Side-chain changes in a minibinder against a YqcC family protein

A tryptophan marks the binding site on the target, a YqcC family protein from Gammaproteobacteria, amid a mixture of nonpolar and acidic residues in helices and loops. The binder is a helical protein of 88 residues. All structures and outcomes here are model predictions, and experiments might show something different.

Target: MMREQQVQERLLAIETQLKTAGLWQAVAPNSEAFASTEPFCVDTMTPLQWLQWVFLPRMQALLDAGAALPVSLAIAPYYEVWLEGEIPERAQLLHCLNALDQLFESPN

Starting binder: SAERQAELGRDIDESMELFFAALRRLVRRNPPAAAARKLERHAGRFRRKLERILSNHGAPPALVERILRTHDEGTEELRREVERKKGQ

Folding the sequences together gives this model.
Amino acid sequence: MMREQQVQERLLAIETQLKTAGLWQAVAPNSEAFASTEPFCVDTMTPLQWLQWVFLPRMQALLDAGAALPVSLAIAPYYEVWLEGEIPERAQLLHCLNALDQLFESPN
Amino acid sequence: SAERQAELGRDIDESMELFFAALRRLVRRNPPAAAARKLERHAGRFRRKLERILSNHGAPPALVERILRTHDEGTEELRREVERKKGQ
Repeated sequence: MMREQQVQERLLAIETQLKTAGLWQAVAPNSEAFASTEPFCVDTMTPLQWLQWVFLPRMQALLDAGAALPVSLAIAPYYEVWLEGEIPERAQLLHCLNALDQLFESPN
Repeated sequence: SAERQAELGRDIDESMELFFAALRRLVRRNPPAAAARKLERHAGRFRRKLERILSNHGAPPALVERILRTHDEGTEELRREVERKKGQ
């Protein structure tokens, strides 16, 4: 219960930061992008597209269904490497991603 | 339980795969000296994060050894790639 609420808060923080930074897209990738068989849709989506259109909805769906959350999660390092030198707002986004990862560094 | 530890291993493997794909891209897009510095910084930071996760979840020694070996082998592969670029 409390962990699910914290996860919900972290997902909202990520969404809010993407919007504040002007990175939130109104138009979804085409349907073919979602049919990727590669991990994290690396062949059809940018990391920011995957975050907004795959990861956040997936985590929200788990929360809405009361389904099991991942045992561990470490997505911030991927974004830290991918976004190096890319955008001035990356520090705040990385902060939000690390805050989410932190909830999964220990067992529930 | 063995099932929870297997799930932990799968979740970590997924994160590692993604991380090293990004790190490989970083190495290839940078001149060798910058690539070497960035490789060591990011790989070291990620390794310490993996150590915390494994410790906090009480991962058995065999899982710890496998995960860290996979990380270290991936890092060494990229070190060799950087060295090959210096030789060109």

Helix 1 of the binder runs past target Val71, Phe40, Tyr78 and Trp82, while helix 2 faces target Glu80, Glu84, Asp101 and Glu105. Each variant is made in the binder and compared with the current lead, initially the starting design.

1. Relative to the starting design, Phe19Thr + Lys49Glu is predicted to reduce binding greatly. Phe19 rests against target Pro77 and Val81; threonine loses Val81, though it hydrogen-bonds to the Tyr78 backbone. Lys49 forms a salt bridge with target Asp101, whereas glutamate brings like charge near Asp101 and Glu105. Lost nonpolar contact and repulsion could both contribute.

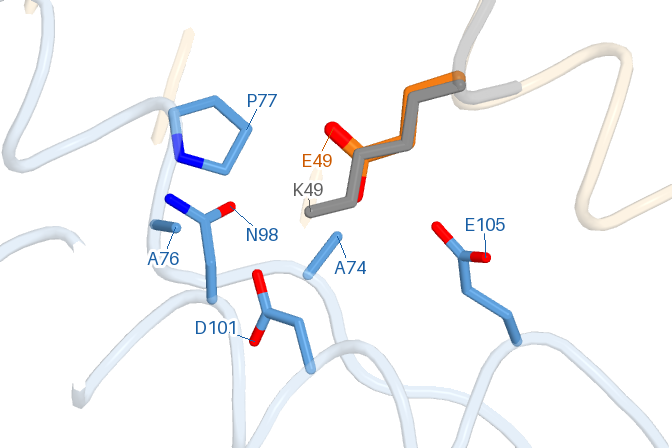
Lys49Glu near target Pro77, Asp101 and Glu105, with the old side chain gray, the new one orange and target residues blue. These views use one predicted model apiece and draw its polar contacts as dashes; the text follows the consensus of the predictions, so the two can differ.

2. Within the binder, Asp11Asn + Thr70Ser increases predicted affinity, and this variant becomes the current lead. Asp11 hydrogen-bonds to the backbone of target Val71 and Ser72; asparagine bonds to both the backbone and side chain of Ser72. Binder Leu18 also gains contact with target Pro39 and Val42. Position 70, in helix 3, has no lasting target contact, so the neutral amide is the likelier cause, although neither change is tested alone.

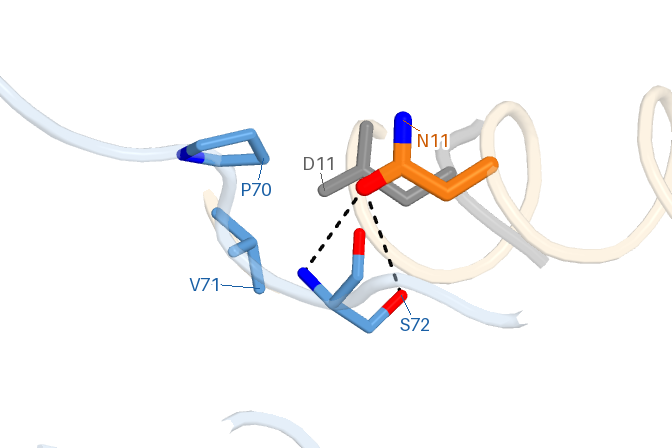
Asp11Asn beside target Pro70, Val71 and Ser72.

3. In the presence of Glu7Asp, modelled binding appears unaffected. Both acids lie against target Val71, so the shorter side chain seems sufficient here. The lead keeps Glu7.

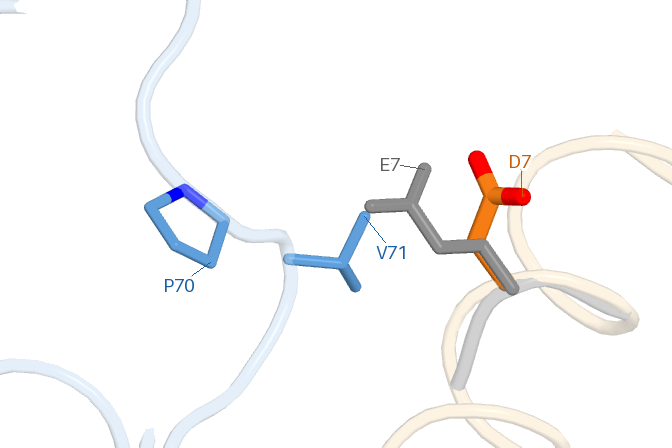
Glu7Asp beside target Pro70 and Val71.

4. His42Phe + Lys49Glu, compared with the current lead, is predicted to reduce affinity. Phenylalanine retains the histidine's contacts with target Glu80 and Val81 but cannot hydrogen-bond to Glu84, and binder Arg41 loses its salt bridge to that residue. Glu49 again replaces attraction to target Asp101 with like charge. Either change could be responsible, since both remove a partner for a target carboxylate.

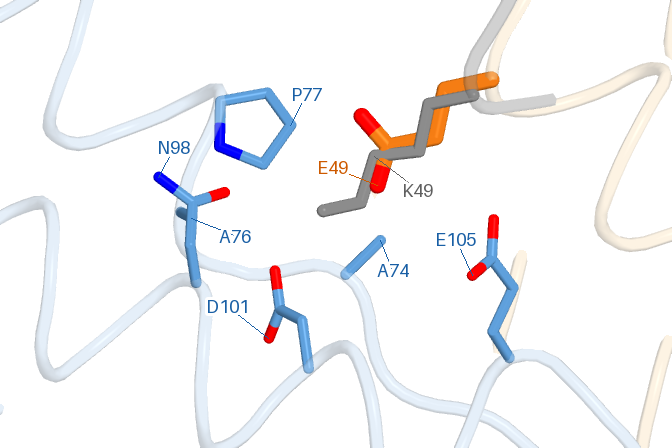
Lys49Glu near target Ala74, Pro77, Asp101 and Glu105.

5. With His57Ala, the binder's predicted hold on the target is looser. His57, in helix 2, touches target Val71, Ser106 and Pro107 and hydrogen-bonds to the backbone of Phe104 and Glu105. Alanine keeps none of these contacts, and neighbouring binder Asn56 loses its bond to Ser106. The imidazole ring probably anchors this end of the interface by combining shape with polar bonding.

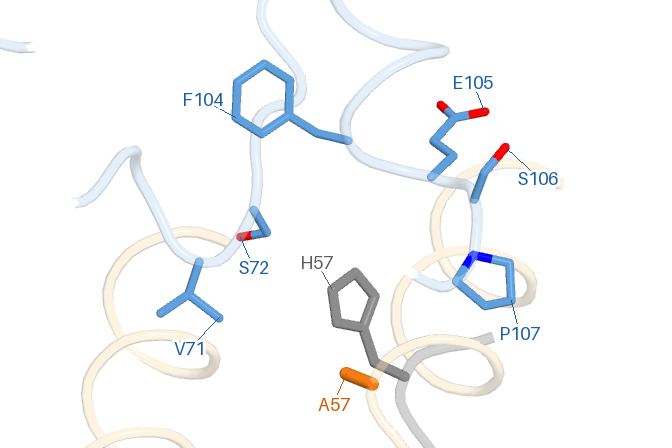
His57Ala among target Val71, Phe104, Glu105, Ser106 and Pro107.

6. What Arg25Ser does to computed binding is essentially nothing. In the lead, Arg25 lies against target Trp82 and pairs with Glu86. Serine reaches neither, and the salt bridge from binder Arg29 to Glu86 also disappears. These interactions apparently add little, perhaps because they are exposed to water. Arg25 is retained.

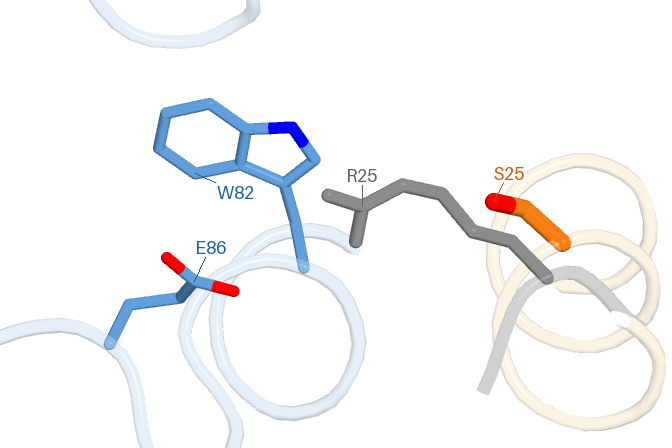
Arg25Ser near target Trp82 and Glu86.

7. The Leu18Ala change increases the binder's predicted affinity and is carried forward in a new lead. Leucine contacts target Pro39, Phe40, Val42 and Tyr78, but alanine meets only the aromatic rings. Further along helix 1, Glu7 gains a hydrogen bond to the backbone of target Val71, and Asn11 settles against Ser72. Leucine may be a little too bulky for the helix to seat well.

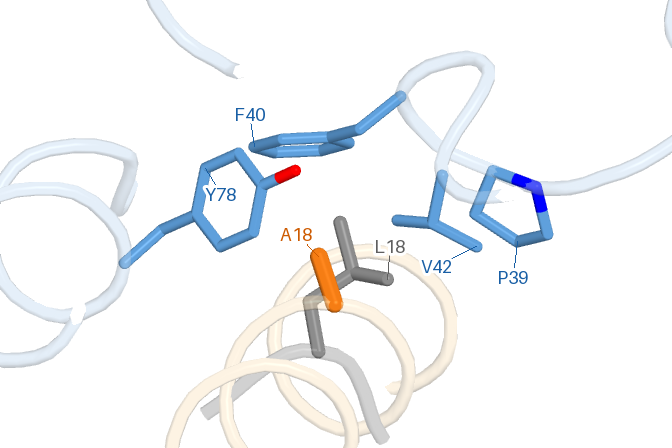
Leu18Ala facing target Pro39, Phe40, Val42 and Tyr78.

8. With Phe20Ile, predicted binding appears unchanged. Neither side chain engages the target consistently, and exchanging one hydrophobic residue for another presumably leaves helix 1 intact. The lead keeps Phe20.

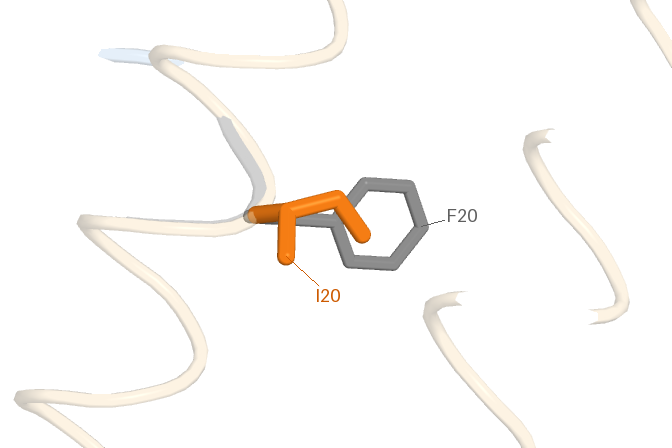
Phe20Ile, with no target residue close enough to be drawn.

9. Leu26Arg is predicted to preserve the affinity of the current lead. Arginine keeps the leucine's contacts with target Val81 and Glu84, adding a hydrogen bond to the Val81 backbone and a salt bridge to Glu84. Meanwhile, binder Leu8, Asn11 and Lys38 each give up a contact, which may offset these gains. Leu26 stays.

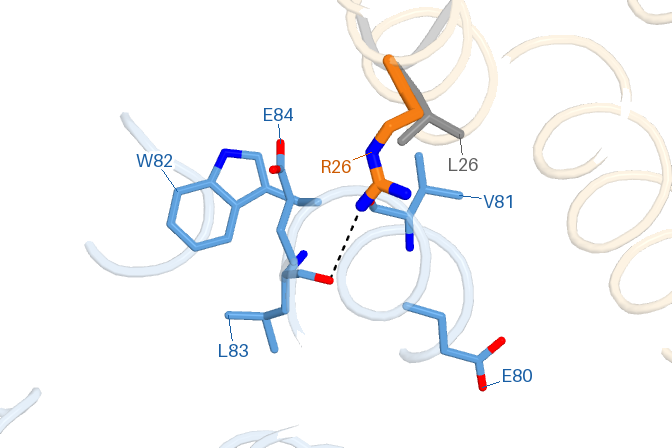
Leu26Arg beside target Val81, Trp82 and Glu84.

10. Phe19Glu + Arg52Met makes the predicted hold on the target much looser. The variant cannot be placed reliably on the target, so its contacts are unknown. In the lead, Phe19 covers target Pro77 and Val81, and Arg52 pairs with Glu105. A carboxylate plausibly suits that nonpolar surface poorly, but the missing salt bridge may also matter.

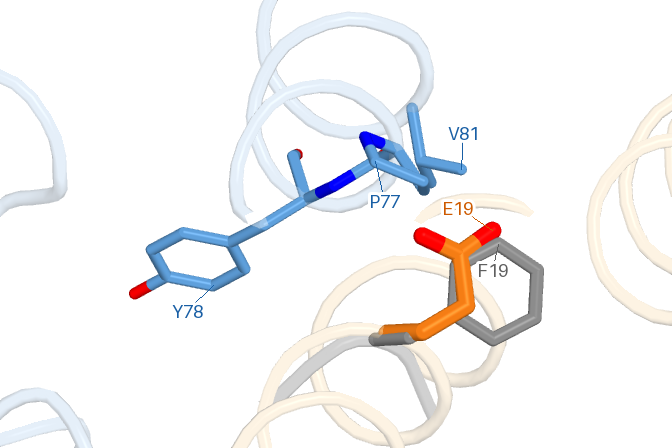
Phe19Glu near target Pro77, Tyr78 and Val81, with the variant laid onto the earlier design's pose.

11. Relative to the current lead, Ala18Val + Asn56Gln does essentially nothing to modelled binding. Valine regains the contacts with target Pro39 and Val42 that alanine lacks. Glutamine keeps the hydrogen bond to target Ser106 but loses the one to the Glu105 backbone. Position 18 seems to have room for valine, although opposing effects could be cancelling. Neither change is kept.

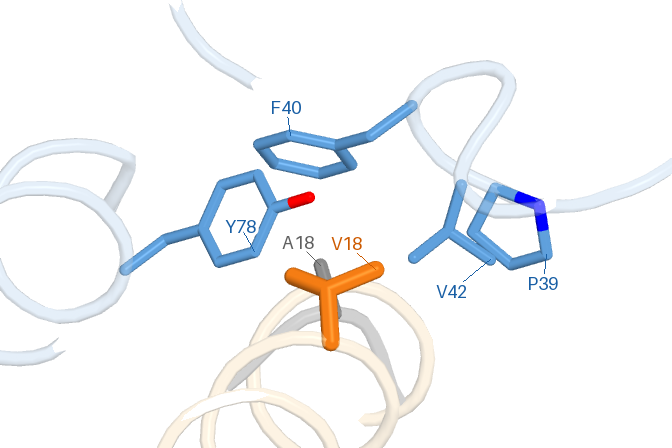
Ala18Val facing target Pro39, Phe40, Val42 and Tyr78.

12. Within the binder, Ala18Glu sharply decreases predicted affinity. Glutamate reaches target Pro39, Phe40, Val42 and Tyr78, just as leucine and valine do, while binder Glu7 loses its bond to the Val71 backbone. The likely cost is that of drawing a charge out of water into a hydrophobic patch with no positive partner.

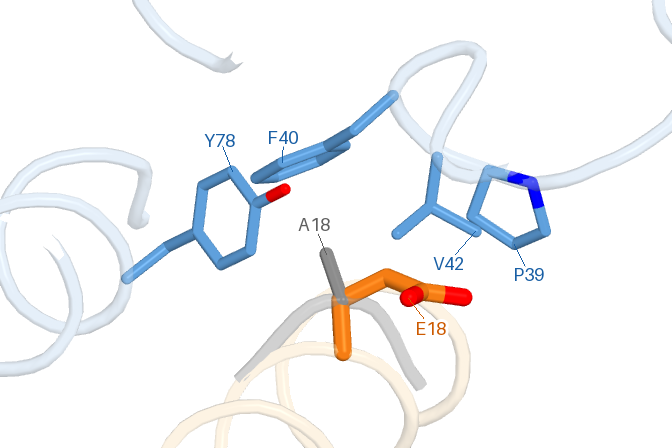
Ala18Glu facing target Pro39, Phe40, Val42 and Tyr78.

13. In the presence of Glu17Arg, computed binding appears unaffected. Arginine keeps the contact with target Pro39 and removes a like charge near Glu38, without forming a salt bridge. The original repulsion is probably weak, and Glu17 remains.

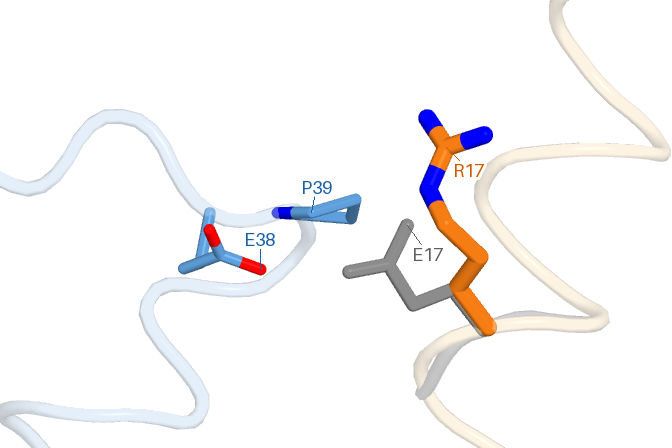
Glu17Arg near target Glu38 and Pro39.

14. Glu14Thr is expected to leave affinity about level with the current lead. Threonine touches target Phe40 as well as the Pro39 that glutamate reaches, while binder Asn11 eases away from Ser72. These small shifts appear to bring no net benefit, and Glu14 stays.

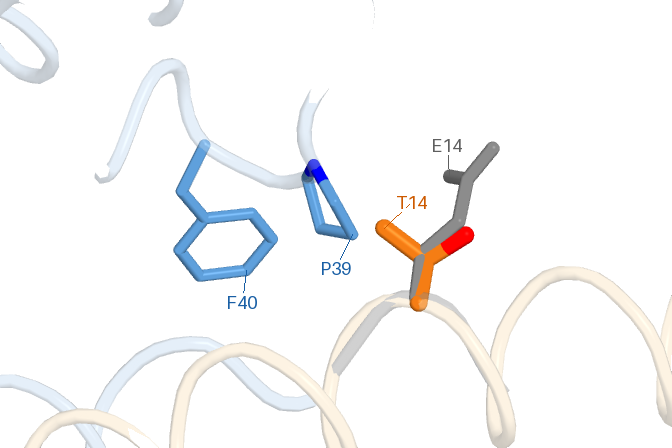
Glu14Thr beside target Pro39 and Phe40.

15. With Phe19Asp + Lys38Asn, the predicted hold is far looser. No trustworthy arrangement of the complex emerges. The changes remove the ring that covers target Pro77 and Val81 and the lysine that leans on Glu84. Every polar replacement of Phe19 accompanies a large predicted loss, which implicates this position, although each comes with a second change.

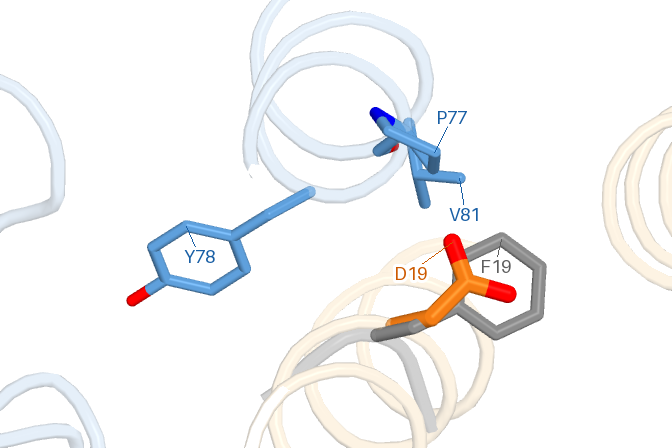
Phe19Asp near target Pro77, Tyr78 and Val81, with the variant laid onto the earlier design's pose.

16. The predicted effect of Glu7Tyr on binding is negligible. Tyrosine still lies against target Val71 but lacks the glutamate's hydrogen bond to its backbone. Together with the aspartate variant, this suggests that position 7 accepts quite different side chains. The change is not kept.

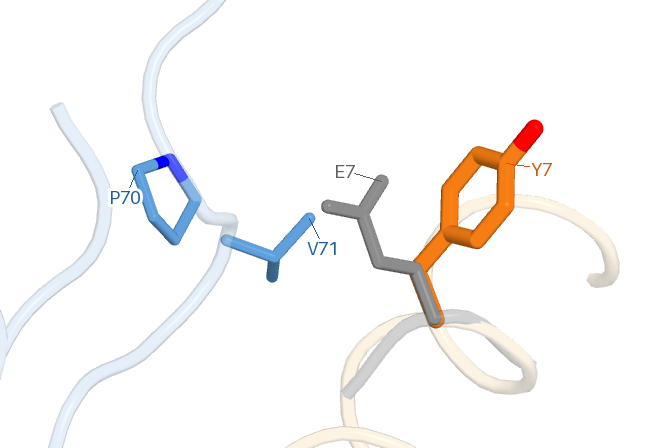
Glu7Tyr beside target Pro70 and Val71.

The best design overall is variant 7, carrying Asp11Asn + Leu18Ala + Thr70Ser. It is predicted to bind far better than the starting design, with a confidently modelled interface.

Final binder: SAERQAELGRNIDESMEAFFAALRRLVRRNPPAAAARKLERHAGRFRRKLERILSNHGAPPALVERILRSHDEGTEELRREVERKKGQ

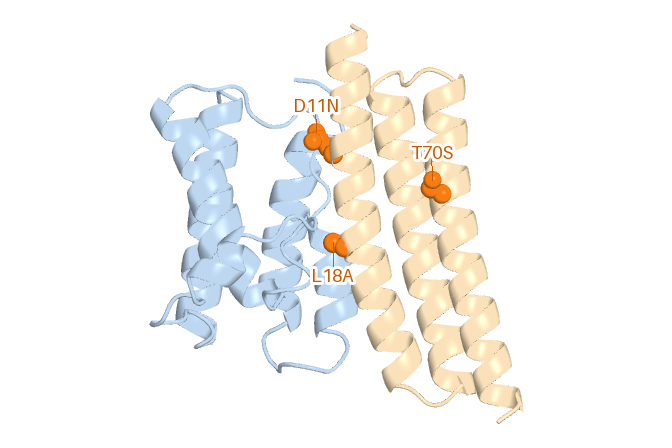
The whole final complex, with the target pale blue, the binder pale orange and side chains that differ from the start as orange spheres.

For this target, the predictions favor a nonpolar face on binder helix 1. Position 18 suits a small residue, alanine or probably valine, against target Phe40 and Tyr78. Position 19 appears to need a large hydrophobic group such as phenylalanine over target Pro77 and Val81. Asparagine at position 11, bonding to the target's Val71–Ser72 loop, seems preferable to aspartate.

On helix 2, the predictions favor His57 against the target's Phe104–Pro107 stretch. Evidence from paired changes also supports keeping partners for the target's acids: Lys49 for Asp101 and, less certainly, His42 for Glu84 and Arg52 for Glu105. Binder positions 7, 14, 17, 20, 25 and 26 tolerate the substitutions tried. The changes to avoid are glutamate at 18, truncation of His57 and, probably, polar residues at 19 or an acid at 49. Extra contacts alone do not reliably improve predicted binding.